# Mutations in a minibinder against a Paenibacillus GreA/GreB domain protein

The target is the transcription elongation factor GreA/GreB C-terminal domain-containing protein from Paenibacillus.

Target sequence: MNHSALLQGSNTQLVNQLVFFDEEKQSFLKKYIPDDAKERNKVDQVLNMYTASLENIIAESSRESLNSKVLIGSQVTLRYLDDGYEEQYSIVFPHMTDPSKNWISFLSPIGLQLLMTTMGEVCEFIVPSGSIEVTITEIKYMNSGEINKY

Starting binder sequence: MSYVEFLRALQRLIASLQAQIDYYEANADPEDEGDRRILEDLRKAHRRAERRFKFLYYSAYDEVRLAMQ

Predicted structure:
């Protein structure tokens, strides 16, 4: 598989996300966040910023732009600040979640905070037991952002 | 394996690693290089399993977290 074919497949997937969020966002949010209008509104605002980022990445149409921000479909390498240990997580649509593969939903608290972060950015995830601090050391779009289930 | 089942399996791993750490802290010879290496490796594995559990736990849906309580 060559670079050009891989880039085109990735751009097609991101265009599909744009269309999905343009046409299905409200019903999608109601399905996955049915009882919390405040949370739905918060995620809606995040997704508006996300789709604006997608438009720019698609328009630039380069591997550098594709891997410039964490997207739905990205594999992210996180380095823990306290000891430098690295782990990889992939950001996916909710029904593609697989904890055995470190595939996490973009709707999760950590997944939402990871969206649109950039290389080298320090992320602090505040959880009830304290905070988790990491830097992003690699972003690679892995074509894991497919909306439809096979 | 379900999300809940995987998280519980990870909890069991964490508990097993903690029990092994407790055993070696109580019984290992601190002067023995092999014992020190084993204990260090156990502590690393335990720390990594706890971090992974924390990430996956806070990446789960609310109903998964409720089921784990």

All structures and binding effects here are predicted from modelled interfaces, and none is measured.

## Trial 1: p.Phe55His

Annotation for the binder: p.Phe55His is predicted to make it bind far worse than the starting design. Phe55, on the binder's second helix, sits among the target's Leu78, Tyr89, Ile110, Phe125 and Ile132. With histidine, the binder cannot be placed reliably on the target. A smaller, polar ring probably suits this greasy pocket poorly, since burying it costs hydrogen bonds to water.

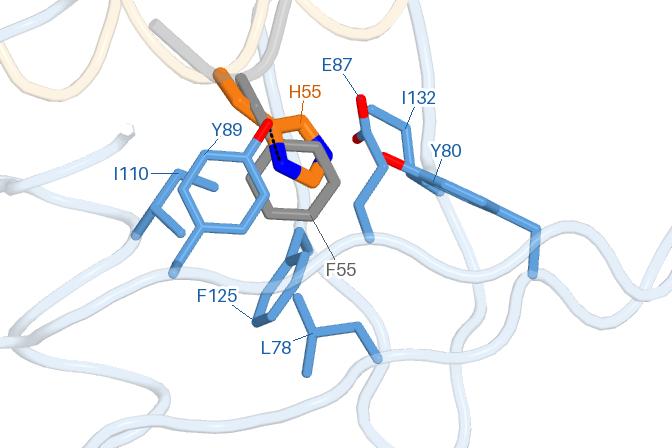
The p.Phe55His site, with the old side chain in gray, the new one in orange and target residues, including Tyr89, Ile110 and Phe125, in blue. Each close-up shows one of several predicted models, with close polar atoms joined by dashes; some don't hold up in repeat predictions, and the text doesn't count them.

## Trial 2: p.Arg52Glu

The mutation p.Arg52Glu may render the binder far less potent than the running best, according to the model. Arg52, on the second helix, hydrogen bonds to the target's Asn102 and to the backbone of its Pro99 and Ser100. The mutant's position is uncertain. Glutamate cannot donate hydrogen bonds, and its negative charge may be unwelcome near target Glu87.

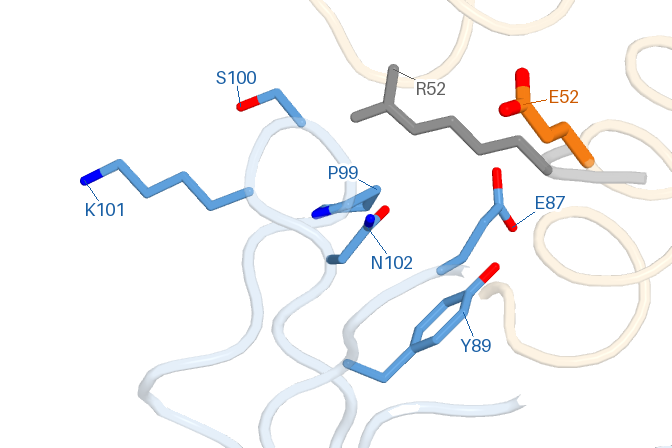
The p.Arg52Glu site with target Glu87, Pro99, Ser100 and Asn102.

## Trial 3: p.Phe6Tyr

Predicted consequence of p.Phe6Tyr: weakened binding. Phe6, on the binder's first helix, rests against target Pro99 and Ser100. Tyrosine adds only a hydroxyl, yet no dependable complex emerges. There may be little room, or no good partner, for a polar group at the ring's tip.

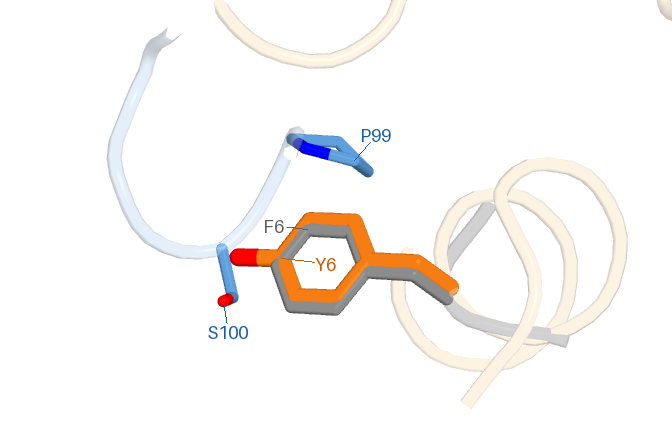
The p.Phe6Tyr site beside target Pro99 and Ser100.

## Trial 4: p.Tyr3Val

Computationally, the binder carrying p.Tyr3Val binds very unfavorably compared with the running best. Tyr3, also on the first helix, lies against target Thr97 and Pro99, whereas the valine variant has no clear binding arrangement. Aromatic rings stack well on proline, and a short, branched side chain probably cannot cover the same surface.

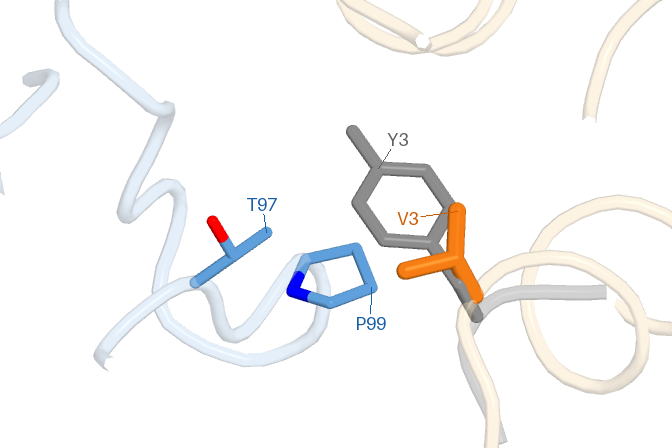
The p.Tyr3Val site with target Thr97 and Pro99.

## Trial 5: p.Tyr3His

Model output for p.Tyr3His: impaired binding to the target, though less severely than with valine. Whether histidine still reaches target Thr97 and Pro99 is unresolved, because the modelled complex is unreliable. Its flat, polar ring may stand in for part of the larger tyrosine.

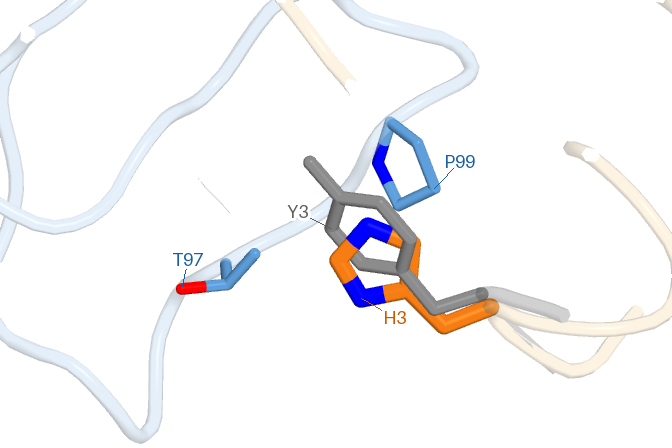
The p.Tyr3His site with target Thr97 and Pro99.

## Trial 6: p.Leu56Val

Annotation for the binder: p.Leu56Val makes its predicted binding far worse. Leu56, on the second helix, contacts target Tyr89 and Pro99, and the mutant finds no convincing placement. Valine is also hydrophobic, but it is shorter and branches next to the backbone, so it may both lose reach and strain the helix.

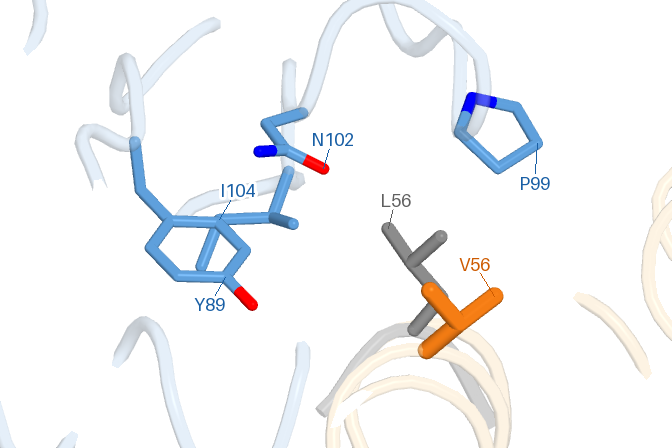
The p.Leu56Val site among target Tyr89, Pro99, Asn102 and Ile104.

## Trial 7: p.Leu56Ile

By prediction, p.Leu56Ile may render the binder less potent than the running best. Leucine's fit against target Tyr89 and Pro99 again gives way to an uncertain interface, although the loss is smaller than with valine. Isoleucine matches leucine in volume, which suggests that shape matters here as well as size.

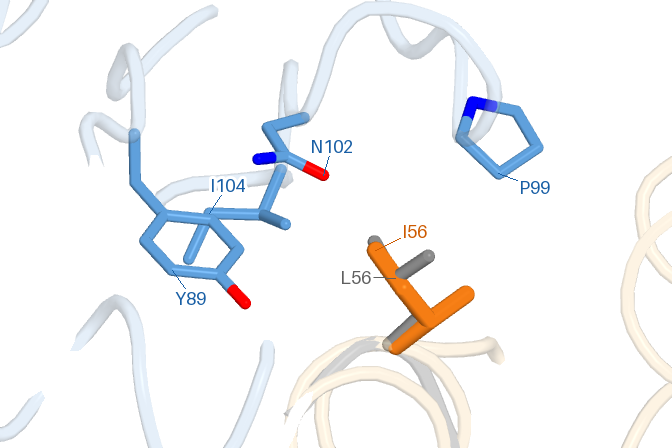
The p.Leu56Ile site among target Tyr89, Pro99, Asn102 and Ile104.

## Trial 8: p.Tyr3Gln and p.Arg65Asp

Computed consequence of p.Tyr3Gln with p.Arg65Asp: weakened binding. The first removes the ring that covers target Thr97 and Pro99. The second reverses a charge on the binder's third helix, where Arg65 only grazes target Pro109. The new contacts cannot be trusted. Losing the ring is a plausible cause given the earlier Tyr3 variants, but the two effects are not separated.

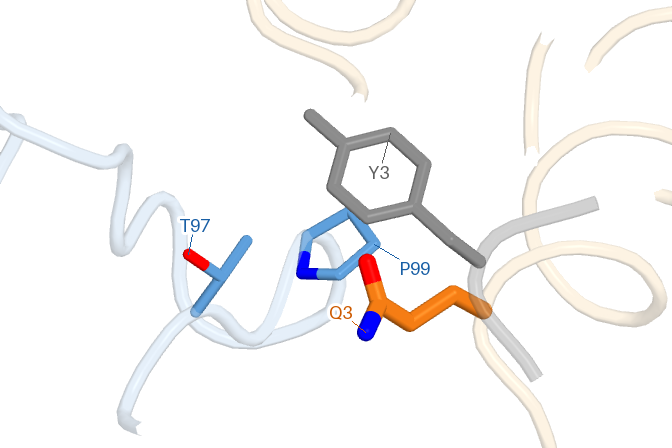
The p.Tyr3Gln site with target Thr97 and Pro99.

## Trial 9: p.Lys54Phe

Computationally, the binder carrying p.Lys54Phe binds favorably compared with the running best, which until now is the starting design. Lys54, on the second helix, merely brushes target Ser129 and Ile132. Phenylalanine settles against target Ile110, Phe125 and Val127, probably burying a nonpolar patch that a flexible, charged side chain uses poorly. The mutation is carried forward.

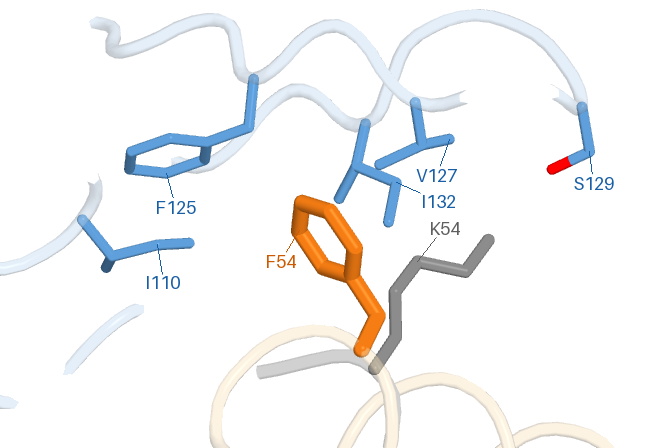
The p.Lys54Phe site with target Ile110, Phe125, Val127, Ser129 and Ile132.

## Trial 10: p.Leu56Phe

Model output for p.Leu56Phe: severely impaired binding to the target. In the running best, binder Leu56 leans on target Pro99; with phenylalanine, the complex is poorly defined. The ring may be too bulky. Smaller, differently branched and larger side chains all lose here, pointing to a close fit around leucine, which stays.

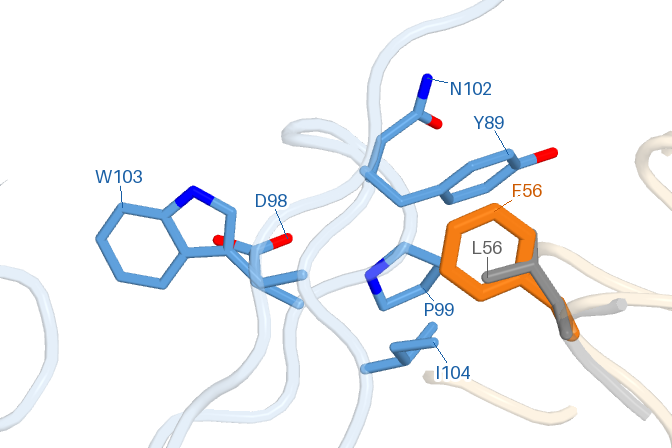
The p.Leu56Phe site with target Tyr89, Pro99, Asn102 and Ile104.

## Trial 11: p.Phe6Met and p.Phe55Val

Annotation for the binder: p.Phe6Met and p.Phe55Val together are expected to make it bind far worse. One ring is withdrawn from target Pro99 and Ser100, the other from the target pocket of Leu78, Tyr80, Tyr89, Ile110 and Phe125, and no credible arrangement results. Valine may be too short for that pocket, but either mutation could drive the loss. Neither is kept.

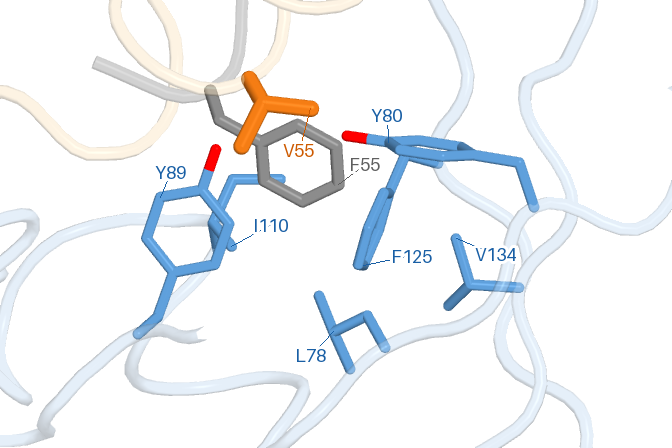
The p.Phe55Val site with target Leu78, Tyr80, Tyr89, Ile110 and Phe125.

## Trial 12: p.Ser59Gly

In the model, p.Ser59Gly renders the binder far more potent than the running best. Ser59, late in the second helix, touches target Ile104. Gly59 instead uses its backbone to hydrogen bond with target Ser108 and the backbone of target Ser105. Binder Tyr58 gains a backbone hydrogen bond to Ser108, and binder Arg65 now rests on target Pro109, while binder Arg52 loses its bond to the target's Ser100 backbone.

Glycine usually costs helix stability, but removing the side chain seems to let the two backbones approach closely enough to repay that. The mutation joins p.Lys54Phe in the running best.

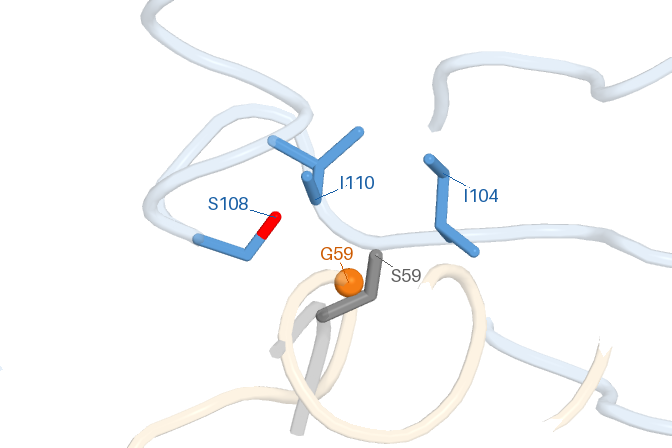
The p.Ser59Gly site with target Ile104, Ser108 and Ile110.

## Trial 13: p.Asp62Arg

Predicted consequence of p.Asp62Arg: essentially preserved binding. Asp62, on the binder's third helix, has no consistent partner on the target, and arginine only skims target Tyr32. The position seems too peripheral for a charge reversal to matter, and the running best keeps aspartate.

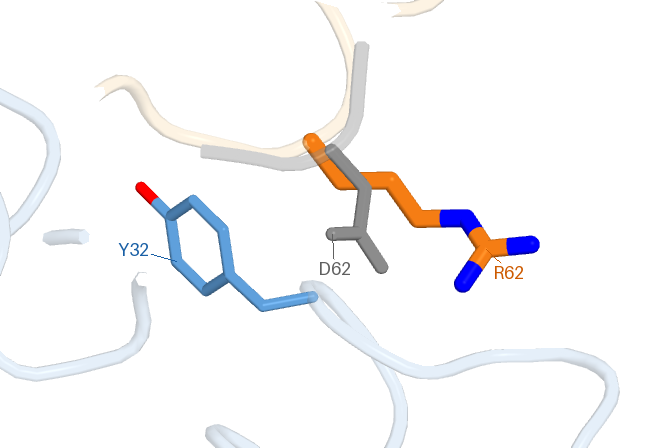
The p.Asp62Arg site with target Tyr32.

## Trial 14: p.Phe6Tyr

Computationally, the binder carrying p.Phe6Tyr, now alongside Phe54 and Gly59, binds unfavorably compared with the running best. This time the complex is interpretable, and tyrosine meets target Pro99 and Ser100 just as phenylalanine does. The contacts therefore do not explain the loss, though it agrees with trial 3. Phe6 stays.

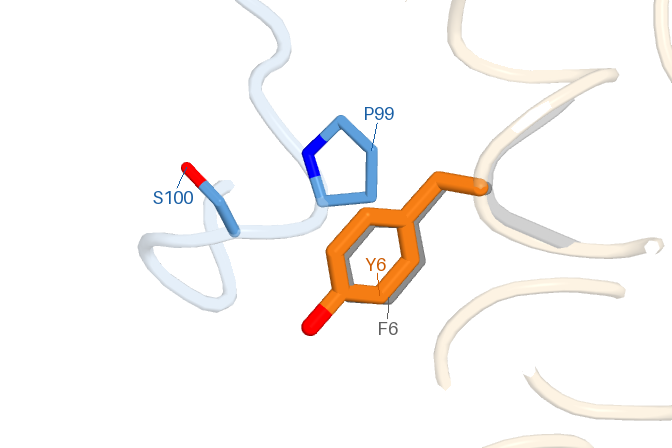
The p.Phe6Tyr site with target Pro99 and Ser100.

## Trial 15: p.Arg52Asn

Model output for p.Arg52Asn: roughly unaltered binding to the target. Arginine hydrogen bonds to target Asn102 and the Pro99 backbone; asparagine keeps Asn102 and trades Pro99 for target Tyr89. Set beside the glutamate result, this suggests that the position needs a hydrogen bond donor more than a positive charge. The running best retains Arg52.

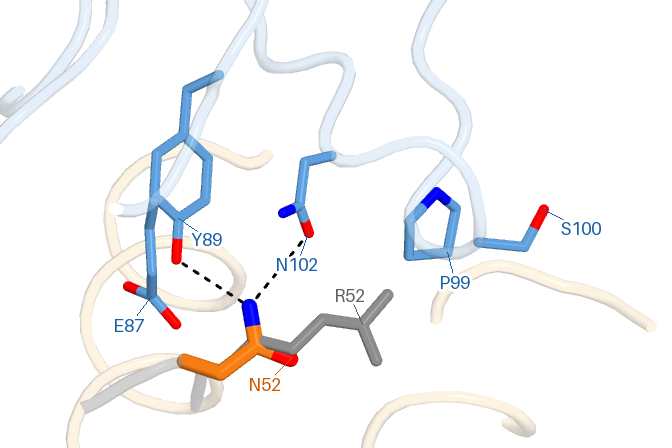
The p.Arg52Asn site with target Tyr89, Pro99 and Asn102.

## Trial 16: p.Arg47Asn

Annotation for the binder: p.Arg47Asn makes little difference to predicted binding. Arg47, on the second helix, forms a salt bridge with target Asp83, which asparagine hardly reaches. That bridge apparently adds little, perhaps because water competes for both charges. The mutation is not adopted.

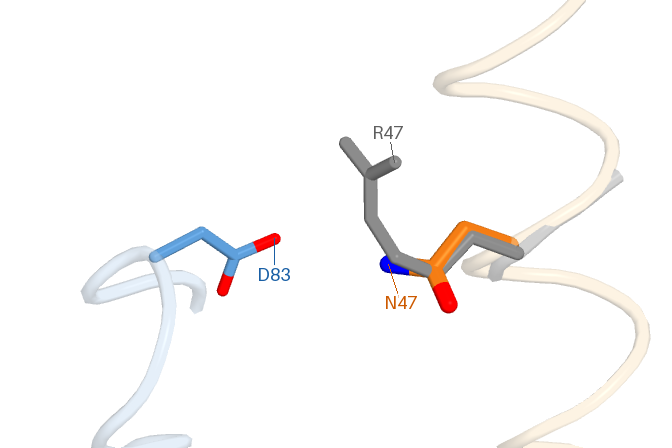
The p.Arg47Asn site with target Asp83.

## Trial 17: p.Tyr3Leu and p.Arg51Met

Together, p.Tyr3Leu and p.Arg51Met are predicted to render the binder far less potent than the running best. Binder Tyr3 covers target Thr97 and Pro99, while Arg51, on the second helix, lies along target Tyr80 and forms salt bridges with target Asp82 and Asp83. The double mutant cannot be positioned with any assurance. The missing ring, the missing charge or both could be responsible, and both mutations are dropped.

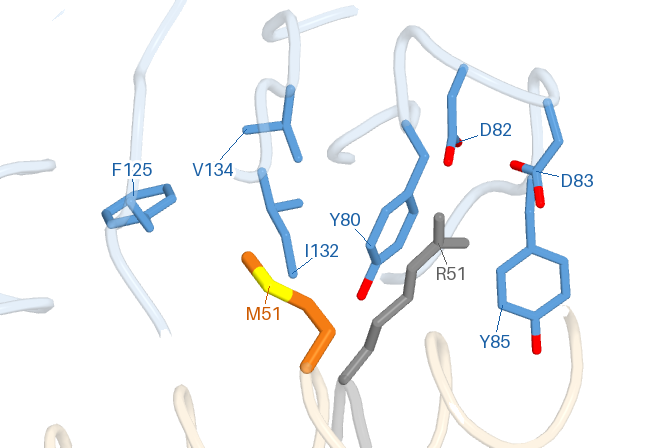
The p.Arg51Met site with target Tyr80, Asp82 and Asp83.

## Trial 18: p.Phe55Met and p.Tyr61Pro

Computed consequence of p.Phe55Met with p.Tyr61Pro: strengthened binding. Met55 keeps phenylalanine's contacts with target Tyr89, Ile110 and Phe125 but gives up Leu78 and Tyr80. In the loop after the second helix, binder Tyr61 only brushes target Pro94, Thr97 and Ser105, whereas Pro61 sits against Thr97 and Ser105.

Nearby, binder Phe54 leaves target Ile110, Phe125 and Ile132 and reaches Pro128, and binder Tyr58 gains contact with target Val127 and Pro128. Flexible, nonpolar methionine may adapt to the pocket while proline steadies the loop, but neither can be credited alone. Both are carried forward.

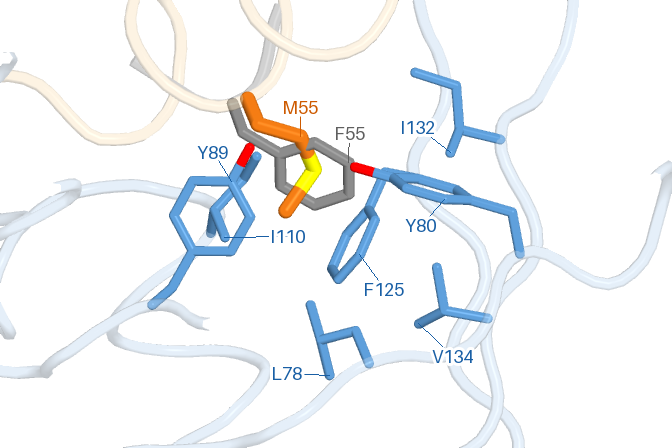
The p.Phe55Met site with target Leu78, Tyr80, Tyr89, Ile110 and Phe125.

## Trial 19: p.Arg51Met and p.Phe54Val

Computationally, the binder carrying p.Arg51Met and p.Phe54Val binds comparably to the running best. Met51 loses the salt bridges to target Asp82 and Asp83, keeps Tyr80, and adds Phe125 and Ile132. Val54 holds target Val127 but not Pro128, and binder Tyr58 loses both. Meanwhile, binder Arg47 gains a salt bridge to target Asp82 and contact with Ile132, and binder Arg48 meets target Tyr80.

Gains and losses appear to cancel, and the pair is not kept. Tolerance of Met51 here hints that p.Tyr3Leu drives the loss in trial 17, although the backgrounds differ.

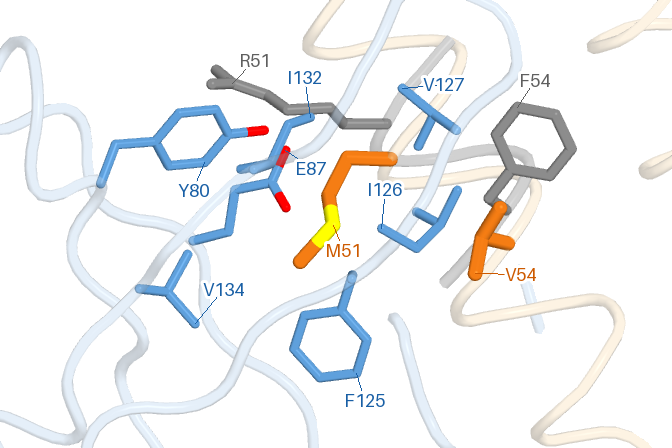
The p.Arg51Met and p.Phe54Val sites with target Tyr80, Phe125, Val127 and Ile132.

## The overall best design

The best design carries p.Lys54Phe, p.Phe55Met, p.Ser59Gly and p.Tyr61Pro. Its interface is modelled with confidence, and its predicted binding is far better than that of the starting design.

Final binder sequence: MSYVEFLRALQRLIASLQAQIDYYEANADPEDEGDRRILEDLRKAHRRAERRFFMLYYGAPDEVRLAMQ

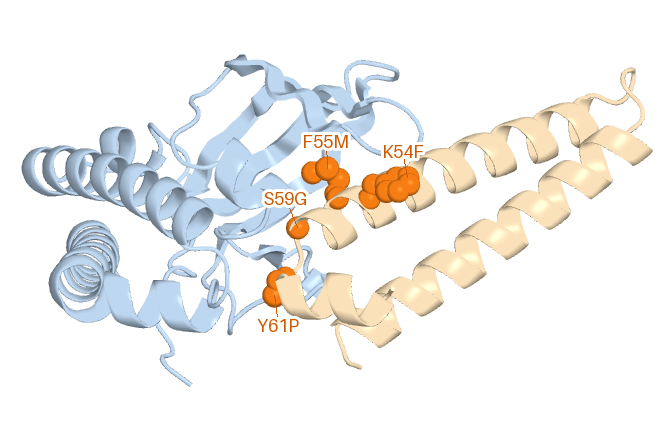
The whole final complex, with the target in pale blue, the binder in pale orange and the side chains that differ from the start as orange spheres.

## What the target wants from a binder

Around target Pro99, the predictions favor binder Tyr3, Phe6 and Leu56; every variant that replaces one of them fares worse. Binder position 52 suits a hydrogen bond donor, arginine or asparagine, that reaches target Asn102.

Across the target's hydrophobic surface at Tyr89, Ile110, Phe125 and Val127, they favor nonpolar binder residues: phenylalanine over lysine at 54, and phenylalanine or methionine at 55, the latter tested only with proline at 61. The largest single predicted gain comes from glycine at 59, whose backbone bonds to target Ser105 and Ser108. Binder charges at 47 and 62 matter little, and the Arg51 salt bridges appear replaceable when other contacts compensate.

The predictions argue against losing the tyrosine at binder position 3, adding a hydroxyl at 6, placing an acid at 52, putting a polar ring or possibly a short side chain at 55, and changing the size or branching of the leucine at 56.